What does it take for a nanobody to hold on to one face of a small, tryptophan-rich protein? The target is an ABM domain-containing protein from Myxococcota, and the binder is a nanobody of 115 residues. Both are numbered sequentially along the chains shown here. Structures and binding outcomes alike are computed, and however plausible they look, they remain predictions, not measurements.

Target sequence: MANMVIAVYRPREGHEARLLEVVREHVPALRRLGLATARPPVVLRAKDGSLLEIFEWVSAEAVEKAHHHPEVQKLWARFEEVCEWTPLGALEEAKVPFSHFDLVEF
Starting design: QVQLQESGGGLVQAGGSLRLSCAASGSTKFIHPDTWYRQAPGKQREWVATMRSDGSITYASSVEGRFTLSRDNAKNTVYLQMNSLKPEDTAVYYCNLQGIFLEYWGQGTQVTVSS

A model of the two together, with the target as the first chain:
Amino acid sequence: MANMVIAVYRPREGHEARLLEVVREHVPALRRLGLATARPPVVLRAKDGSLLEIFEWVSAEAVEKAHHHPEVQKLWARFEEVCEWTPLGALEEAKVPFSHFDLVEF
Amino acid sequence: QVQLQESGGGLVQAGGSLRLSCAASGSTKFIHPDTWYRQAPGKQREWVATMRSDGSITYASSVEGRFTLSRDNAKNTVYLQMNSLKPEDTAVYYCNLQGIFLEYWGQGTQVTVSS
Repeated sequence: MANMVIAVYRPREGHEARLLEVVREHVPALRRLGLATARPPVVLRAKDGSLLEIFEWVSAEAVEKAHHHPEVQKLWARFEEVCEWTPLGALEEAKVPFSHFDLVEF
Repeated sequence: QVQLQESGGGLVQAGGSLRLSCAASGSTKFIHPDTWYRQAPGKQREWVATMRSDGSITYASSVEGRFTLSRDNAKNTVYLQMNSLKPEDTAVYYCNLQGIFLEYWGQGTQVTVSS
């Protein structure tokens, strides 16, 4: 069963542009591999510079397959170099109702 | 598929020590057991300790100073050293793994602290 996720990427100091590059490539690569659906991702920027990536996995099995796919492993290693994966709740925006974000377009 | 196996539980007298282990099978470098919870009979599951991605460690106030979390990355194993155990530490202890877009729970290991 398909499911939506929200990932939060806090860029490491000096890696903001590199993070944006990796995010640009992420869902397109997953779609090419049959792991993400055709639903376009939504990418948002928070006040602290974090990026939120909202996208849809084809299934829970697709997430498992991604962990063992060499191309995905390389892509996620690039994420690890340039950002920290952080909880959604760590964002200031998660602490108030009706939060606003900047839309990121590629 | 990743599976988590807790071990090291048992019966111990108050003031004693136990070391819990949580090993992940089906490993990739992006999946580690990172967090311990516990659940006493009739109570809600309680957070115990977490190792964050930056390597920092936090503890629940009820265990701080007595419990120590550590990790062996080569073995994909997290350890919870529990010292100065009290009867109120009696619970089933669960490890929780936060992988990239994945979450797993172990089946739990029983810790019983007798007075």

How does the starting design sit? Its third loop, CDR3, does most of the work. F101 reaches into a greasy patch formed by the target's V5, A7, H26, F55, W57 and W76. Beside it, I100 lies against the target's W76 and W85, while its backbone hydrogen-bonds to the target's H67. L102 touches the target's V63 and H67, and Y104 hydrogen-bonds to the target's E64. From CDR1, T28 meets H67 and F30 covers W76 and E80. This design is the first reference. Each trial below changes the current reference, and a variant replaces it only if its predicted binding is better.

Problem: The first trial makes four mutations: G26N and I31L in CDR1, and I100L and F101P in CDR3. What happens to binding?

Solution: Predicted binding is much weaker, and the reference stays. The model finds no placement it trusts for the variant, so there are no new contacts to read. What was at stake is clearer. F101 filled the patch around the target's F55 and W57, I100 lay on W76 and W85, I31 only grazed H67, and G26 touched nothing lasting. A likely reason is that proline, small and without an aromatic ring, cannot fill the space of F101, though the four mutations were never separated.

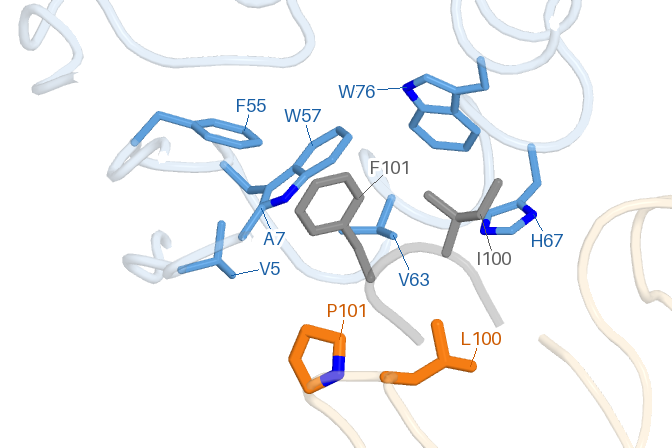
I100L and F101P (old side chains gray, new ones orange), laid onto the earlier design's pose, with the target's V5, A7, F55, W57, V63, H67 and W76 in blue. Throughout, dashed lines are the polar contacts of just the one model drawn; only those that persist from model to model count as bonds in the text.

Problem: The second trial takes I31A in CDR1, R52K and D54S in CDR2, and I100P in CDR3. Can CDR3 accept a proline at position 100?

Solution: Predicted binding is essentially unchanged, so the reference stays. P100 keeps the backbone hydrogen bond to the target's H67 and the contact with W76 and W85, and its side chain now touches H67 too. A31 still only brushes H67, K52 meets nothing, and S54 just reaches the target's E84. The binder's F30 also picks up the target's Q73. Proline is nonpolar, like isoleucine, which probably helps it suit the two tryptophans.

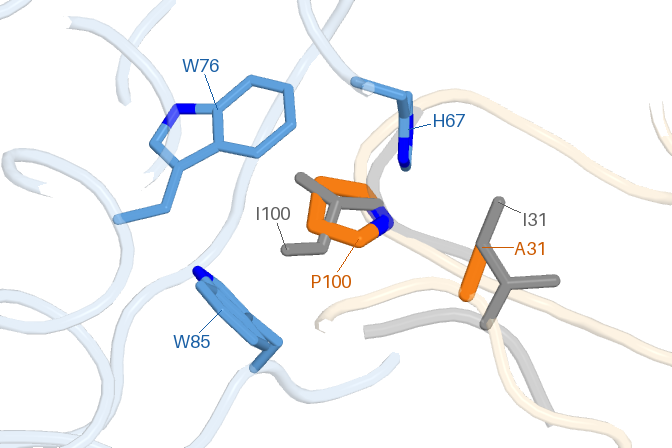
I31A and I100P beside the target's H67, W76 and W85.

Problem: The third trial combines T28M in CDR1 with F101Q and Y104F in CDR3. How does the interface respond?

Solution: By the model, this variant is far less likely to bind, and the reference stays. Again no trustworthy placement emerges. In the reference, T28 touches the target's H67, F101 fills the greasy patch, and Y104 hydrogen-bonds to E64. Glutamine is polar, so it is probably a poor replacement for a phenylalanine surrounded by V5, A7, F55 and W57. The other two mutations may share the blame.

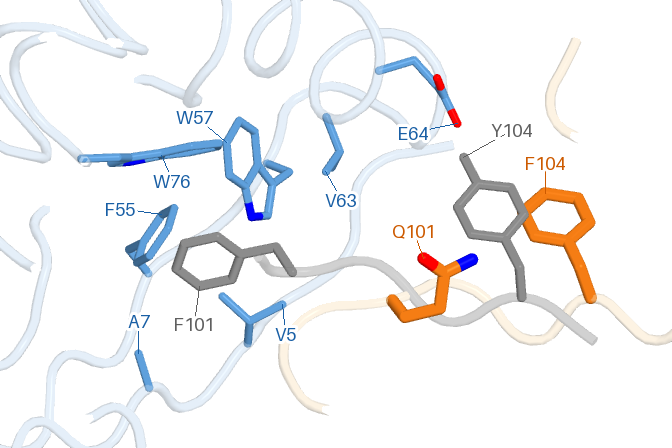
F101Q and Y104F, laid onto the earlier design's pose, with the target's V5, A7, F55, W57, V63, E64 and W76.

Problem: The fourth trial makes I31N in CDR1 and I100W, F101P and Y104T in CDR3. Does a large aromatic at 100 make up for the ring removed at 101?

Solution: Predicted affinity falls sharply, and the reference stays. The model cannot settle the variant on the target, so whether W100 finds the target's W76 and W85 is unknown. The mutations put at risk F101's broad greasy contact, I100's place on the tryptophans and Y104's hydrogen bond to the target's E64. As in the first trial, the loss of the ring at 101 is a reasonable suspect, but not an isolated one.

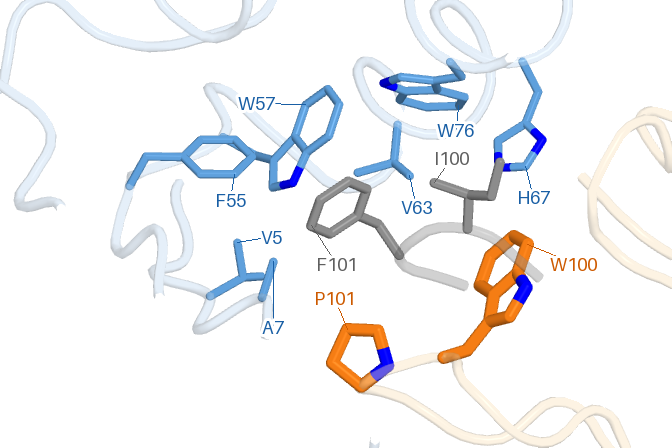
I100W and F101P, laid onto the earlier design's pose, with the target's V5, A7, F55, W57, V63, H67 and W76.

Problem: The fifth trial makes only I31A and I100P, without the CDR2 mutations that accompanied them in the second. Does the pair behave differently alone?

Solution: Predicted binding stays level with the reference, which is kept. P100 again holds the target's H67 through its backbone and rests on H67, W76 and W85, while F30 again gains Q73. A31 loses even the slight touch on H67 that I31 had. Because the outcome matches the second trial, R52K and D54S seem to have added little there, which fits their lack of firm contacts.

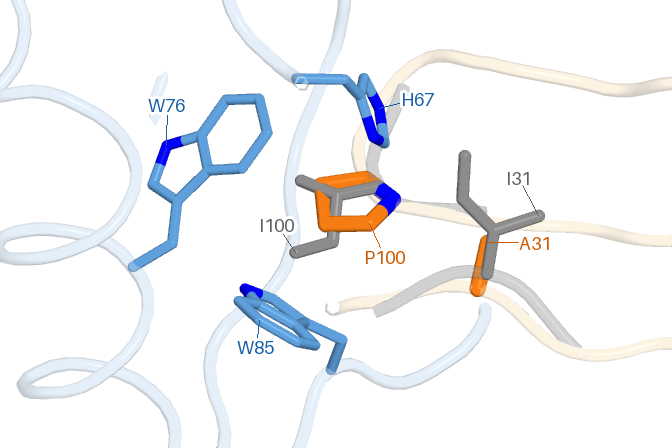
I31A and I100P, with the target's H67, W76 and W85.

Problem: The sixth trial makes K29R and P33S in CDR1, and I100L and L102I in CDR3. What do four such modest exchanges do together?

Solution: Predicted binding is improved, and this variant becomes the reference. L100 keeps everything I100 had: the backbone hydrogen bond to the target's H67 and the contact with W76 and W85. I102 adds E64 to V63 and H67. R29 grazes A77 as well as E80, and S33 touches nothing. Nearby, F30 gains the target's Q73, and the side chain of H32 now hydrogen-bonds to the backbone of W85. The gain probably reflects these added contacts, but it belongs to the set, not to any one mutation.

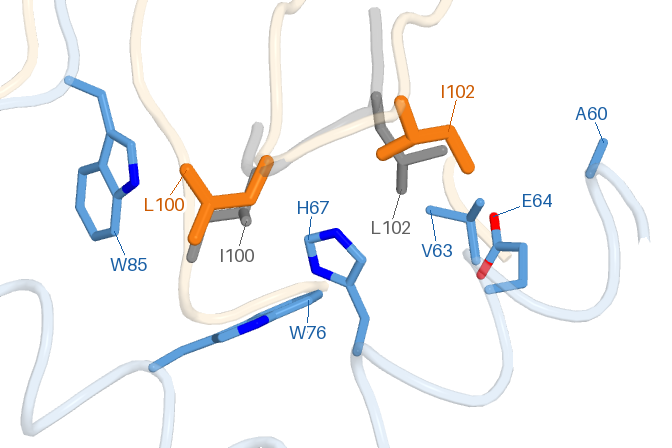
I100L and L102I among the target's A60, V63, E64, H67, W76 and W85.

Problem: The seventh trial makes F30I in CDR1 and G99Q, F101M and I102H in CDR3. Can flexible methionine stand in for phenylalanine?

Solution: The variant is much less likely to bind, by the model, and the reference stays. No reliable placement is found. The reference had F30 over the target's Q73, W76, A77 and E80, F101 in the greasy patch, and I102 against V63, E64 and H67, with G99 only grazing H67. Two aromatic rings disappear at once, a plausible reason on a surface rich in tryptophan. Which mutation matters most cannot be told.

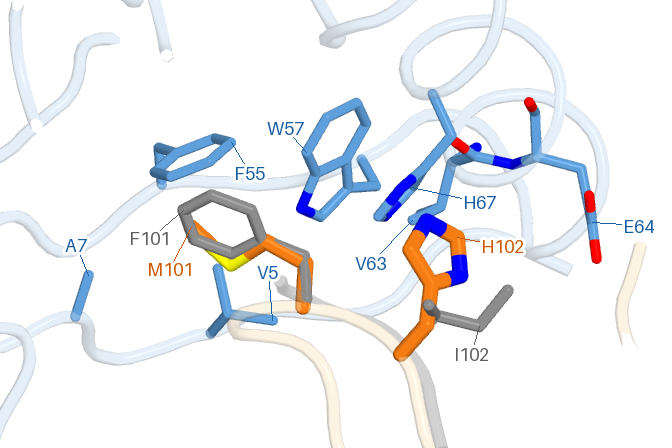
F101M and I102H, laid onto the earlier design's pose, with the target's V5, A7, F55, W57, V63, E64 and H67.

Problem: The eighth trial makes S53K in CDR2, and F101Y and I102T in CDR3. What might a charge and two more polar side chains bring?

Solution: Predicted binding is stronger, and the variant becomes the reference. K53 forms a salt bridge with the target's E80, where S53 touched nothing. Y101 keeps V5, A7, F55, W57 and W76, adds V63 and a hydrogen bond to the target's Y9, and gives up H26. T102 keeps V63 and H67 but loses E64, and F30 loses A77. The new pairing of opposite charges probably helps, though credit is shared among the three.

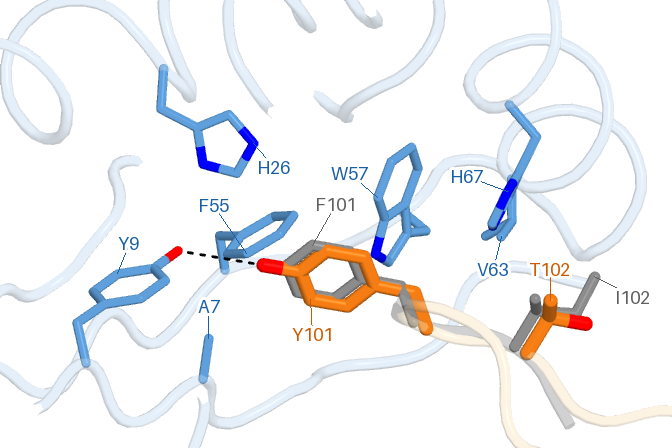
F101Y and I102T, with the target's A7, Y9, H26, F55, W57, V63 and H67.

Problem: The ninth trial makes H32L in CDR1 and Y101F in CDR3, returning position 101 to phenylalanine. Is the tyrosine missed?

Solution: There is no real change in predicted affinity, and the reference stays. F101 loses the hydrogen bond to the target's Y9 but regains H26 and keeps its greasy neighbors. L32 gives up the hydrogen bond to the backbone of W85 and lies against that residue instead. T28 loses its hydrogen bond and contact with the target's H67, and T102 also leaves H67. Both rings at 101 are aromatic and similar in size, which may be why the exchange costs so little.

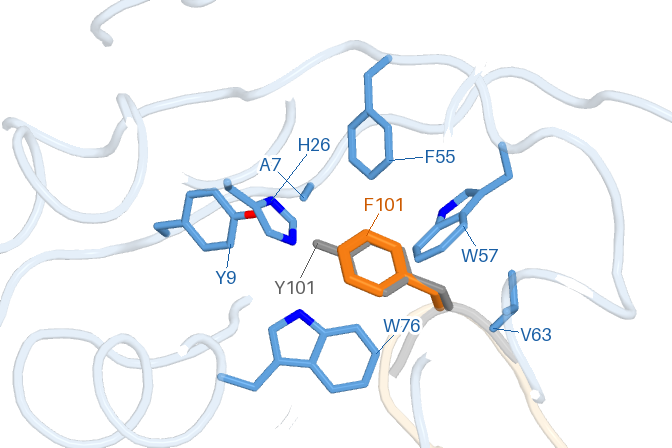
Y101F, with the target's A7, Y9, H26, F55, W57, V63 and W76.

Problem: The tenth trial pairs H32L in CDR1 with I57L in CDR2. Does the leucine at 32 fare differently in this company?

Solution: Predicted binding is unchanged, and the reference stays. L32 again exchanges a hydrogen bond to the backbone of the target's W85 for greasy contact with it. Position 57 touches nothing before or after. T28 loses the target's H67, and F30 loses E80. Leucine is nonpolar and W85 largely so, which may offset what the histidine offered.

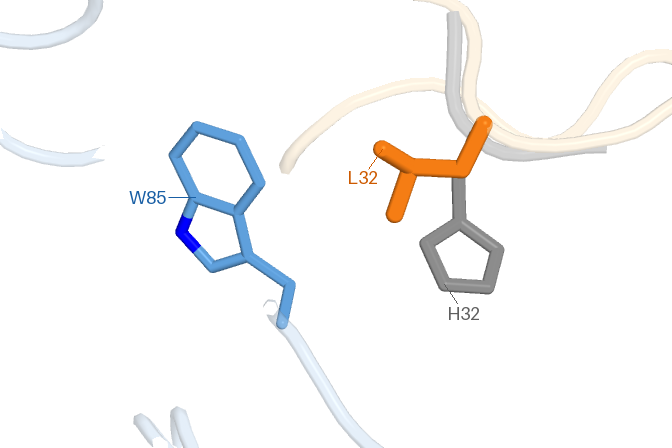
H32L beside the target's W85.

Problem: The eleventh trial makes T28S, R29K and H32L in CDR1, and Y101M in CDR3. What does this set do?

Solution: Predicted binding is much weaker, and the reference stays. This time the variant's contacts can be read. S28 keeps the hydrogen bond and contact with the target's H67, and L32 lies on W85 as before. But K29 loses the salt bridge that R29 made with the target's E80, and F30 leaves E80 too. M101 retains only V5, F55 and W57, losing A7, V63, W76 and the hydrogen bond to Y9. Methionine has no aromatic ring, a likely part of the loss, alongside the missing salt bridge.

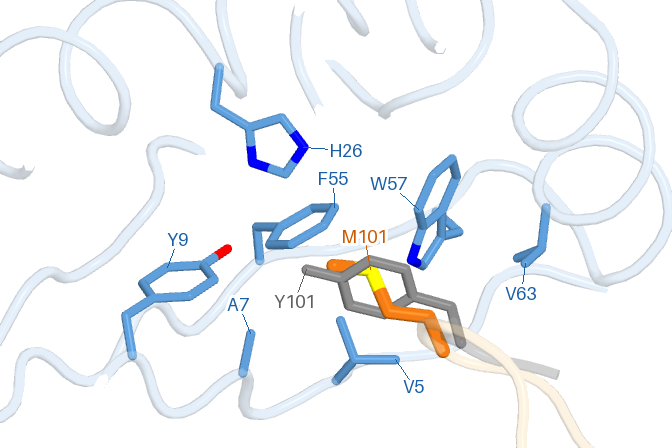
Y101M, with the target's V5, A7, Y9, H26, F55, W57 and V63.

Problem: The twelfth trial makes H32L in CDR1 and G99K in CDR3. Does a long, charged side chain at 99 find a use?

Solution: The model sees no meaningful difference in binding, and the reference stays. K99 lies against the target's H67, which G99 only grazed, and L32 rests on W85. In exchange, T28 loses its hydrogen bond and contact with H67, and R29 loses its salt bridge with E80. Gains and losses may simply balance.

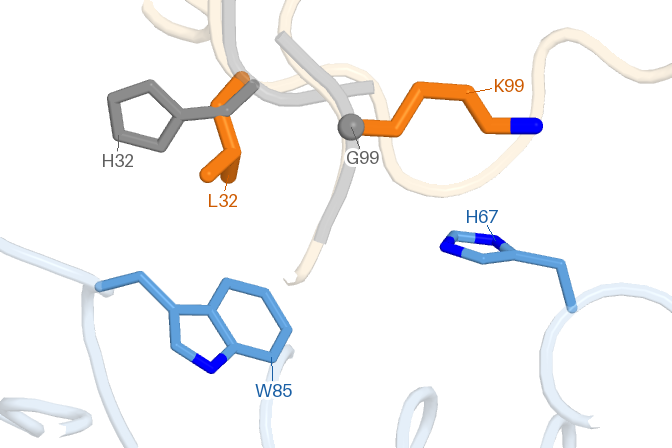
H32L and G99K, with the target's H67 and W85.

Problem: The thirteenth trial makes T28D and F30Y in CDR1, and L100R and Y101F in CDR3. How well does the surface take an arginine at 100?

Solution: Predicted affinity drops steeply, and the reference stays. No dependable placement is found. Y101F came through the ninth trial without predicted loss, so suspicion shifts to the other three. L100 lay against the target's W76 and W85, and a charged arginine is probably less at home there than a greasy leucine. T28D and F30Y remain possible contributors.

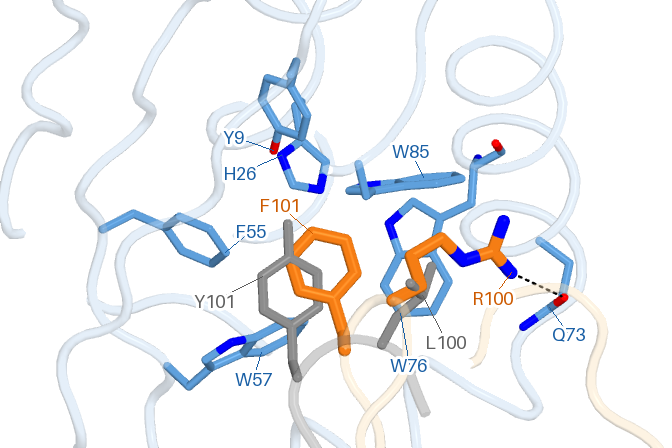
L100R and Y101F, with the target's Y9, H26, F55, W57, Q73, W76 and W85.

Problem: The fourteenth trial makes H32L in CDR1 with G99K and Y101F in CDR3. Do mutations seen separately add up?

Solution: Predicted binding is about equal to the reference, which stays. K99 touches the target's H67, L32 lies on W85, and F101 recovers H26 while losing V63 and the hydrogen bond to Y9. T28 and T102 both let go of H67. The aromatic ring at 101 survives, which probably preserves most of that contact.

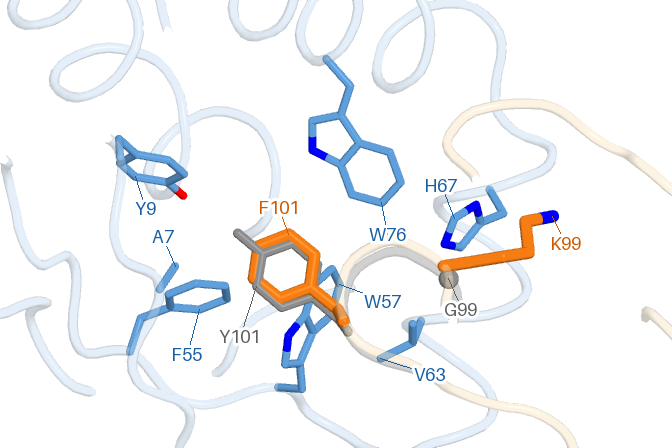
G99K and Y101F, with the target's A7, Y9, F55, W57, V63, H67 and W76.

Problem: The fifteenth trial makes R29K and H32S in CDR1, K53H in CDR2 and L100E in CDR3. What becomes of the charged and greasy contacts?

Solution: The variant is far less likely to bind, by the model, and the reference stays. It has no trusted placement. In the reference, R29 and K53 both form salt bridges with the target's E80, H32 hydrogen-bonds to the backbone of W85, and L100 lies on W76 and W85. All four positions change together. A negative charge at 100, in place of a greasy side chain against two tryptophans, is one likely cause.

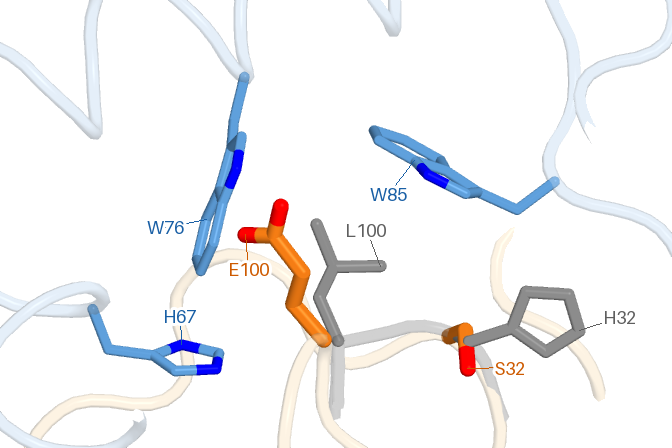
H32S and L100E, laid onto the earlier design's pose, with the target's H67, W76 and W85.

Problem: The sixteenth trial makes F30L in CDR1 and Y101R in CDR3. Can the patch around 101 accept a positive charge?

Solution: Predicted binding is greatly reduced, and the reference stays. The model gives no placement worth reading. Y101 had touched the target's V5, A7, F55, W57, V63 and W76 and hydrogen-bonded to Y9, while F30 covered Q73, W76 and E80. A charged arginine is probably a poor fit among so many greasy neighbors, though F30L may also contribute.

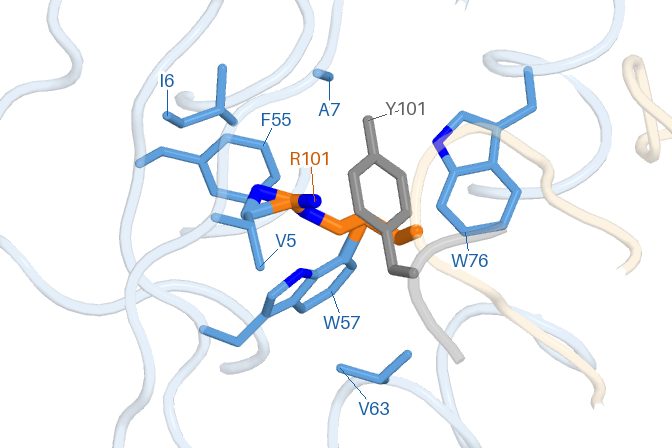
Y101R, with the target's V5, I6, A7, F55, W57, V63 and W76.

Problem: The seventeenth trial makes I31A and H32L, neighbors in CDR1. What does the pair do?

Solution: Predicted binding is improved, and this variant becomes the reference. L32 lies against the target's W85 in place of the hydrogen bond to its backbone, and F30 gains A77. Yet T28 loses its hydrogen bond and contact with H67, and T102 leaves H67 as well. Position 31 touches nothing before or after. The contacts do not explain the gain, and since H32L left predictions level in other company, the credit stays with the pair.

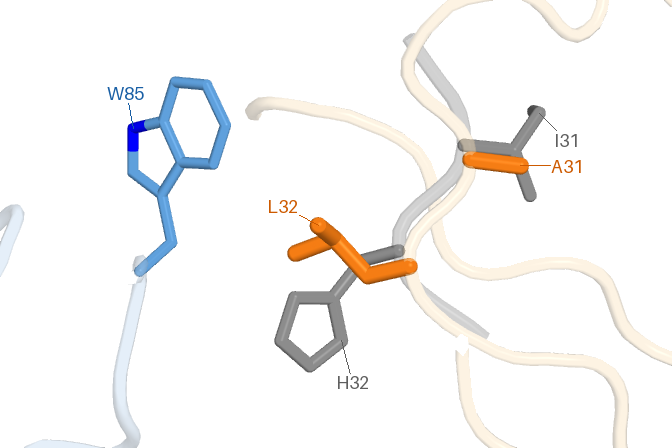
I31A and H32L beside the target's W85.

The trials end here, and the last reference is the best design overall, with predicted binding far stronger than that of the starting design.

Final design: QVQLQESGGGLVQAGGSLRLSCAASGSTRFALSDTWYRQAPGKQREWVATMRKDGSITYASSVEGRFTLSRDNAKNTVYLQMNSLKPEDTAVYYCNLQGLYTEYWGQGTQVTVSS

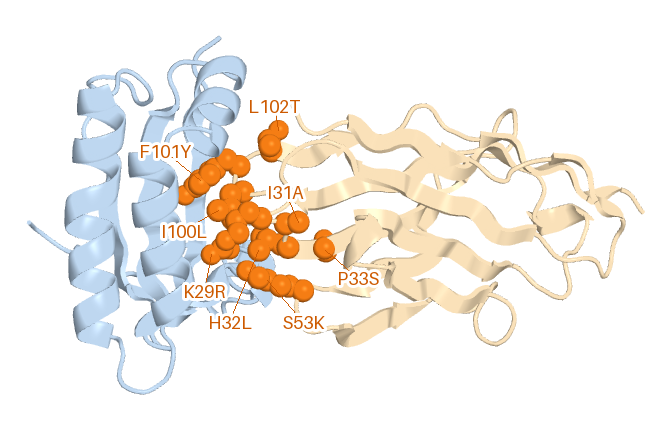
The whole final complex, with the target in pale blue, the binder in pale orange, and the side chains that differ from the start as orange spheres.

What, then, does this target want from a binder? The predictions favor a broad aromatic side chain at 101, set among the target's V5, A7, F55, W57 and W76. Tyrosine and phenylalanine both serve, while proline, glutamine, methionine and arginine appear only in sets predicted to be far weaker. At 100, they favor a compact greasy residue against W76 and W85, with the backbone holding H67. Leucine, isoleucine and proline can all do this, whereas tryptophan, arginine and glutamate appear only in poor sets.

Positive charge suits the target's E80, which R29 and K53 both reach in the final design. R29K occurs twice, each time in a much weaker set, but never alone. F30 is best kept, with the same caution, since isoleucine, tyrosine and leucine there all came with other suspects. Y104 is also worth keeping for its hydrogen bond to E64. Position 32 accepts histidine or leucine beside W85, and 102 accepts leucine, isoleucine or threonine near V63.

What should be avoided? Above all, charge at 100 or 101, and loss of the ring at 101. Contact with H67 from T28 seems less essential, because the final design does without it.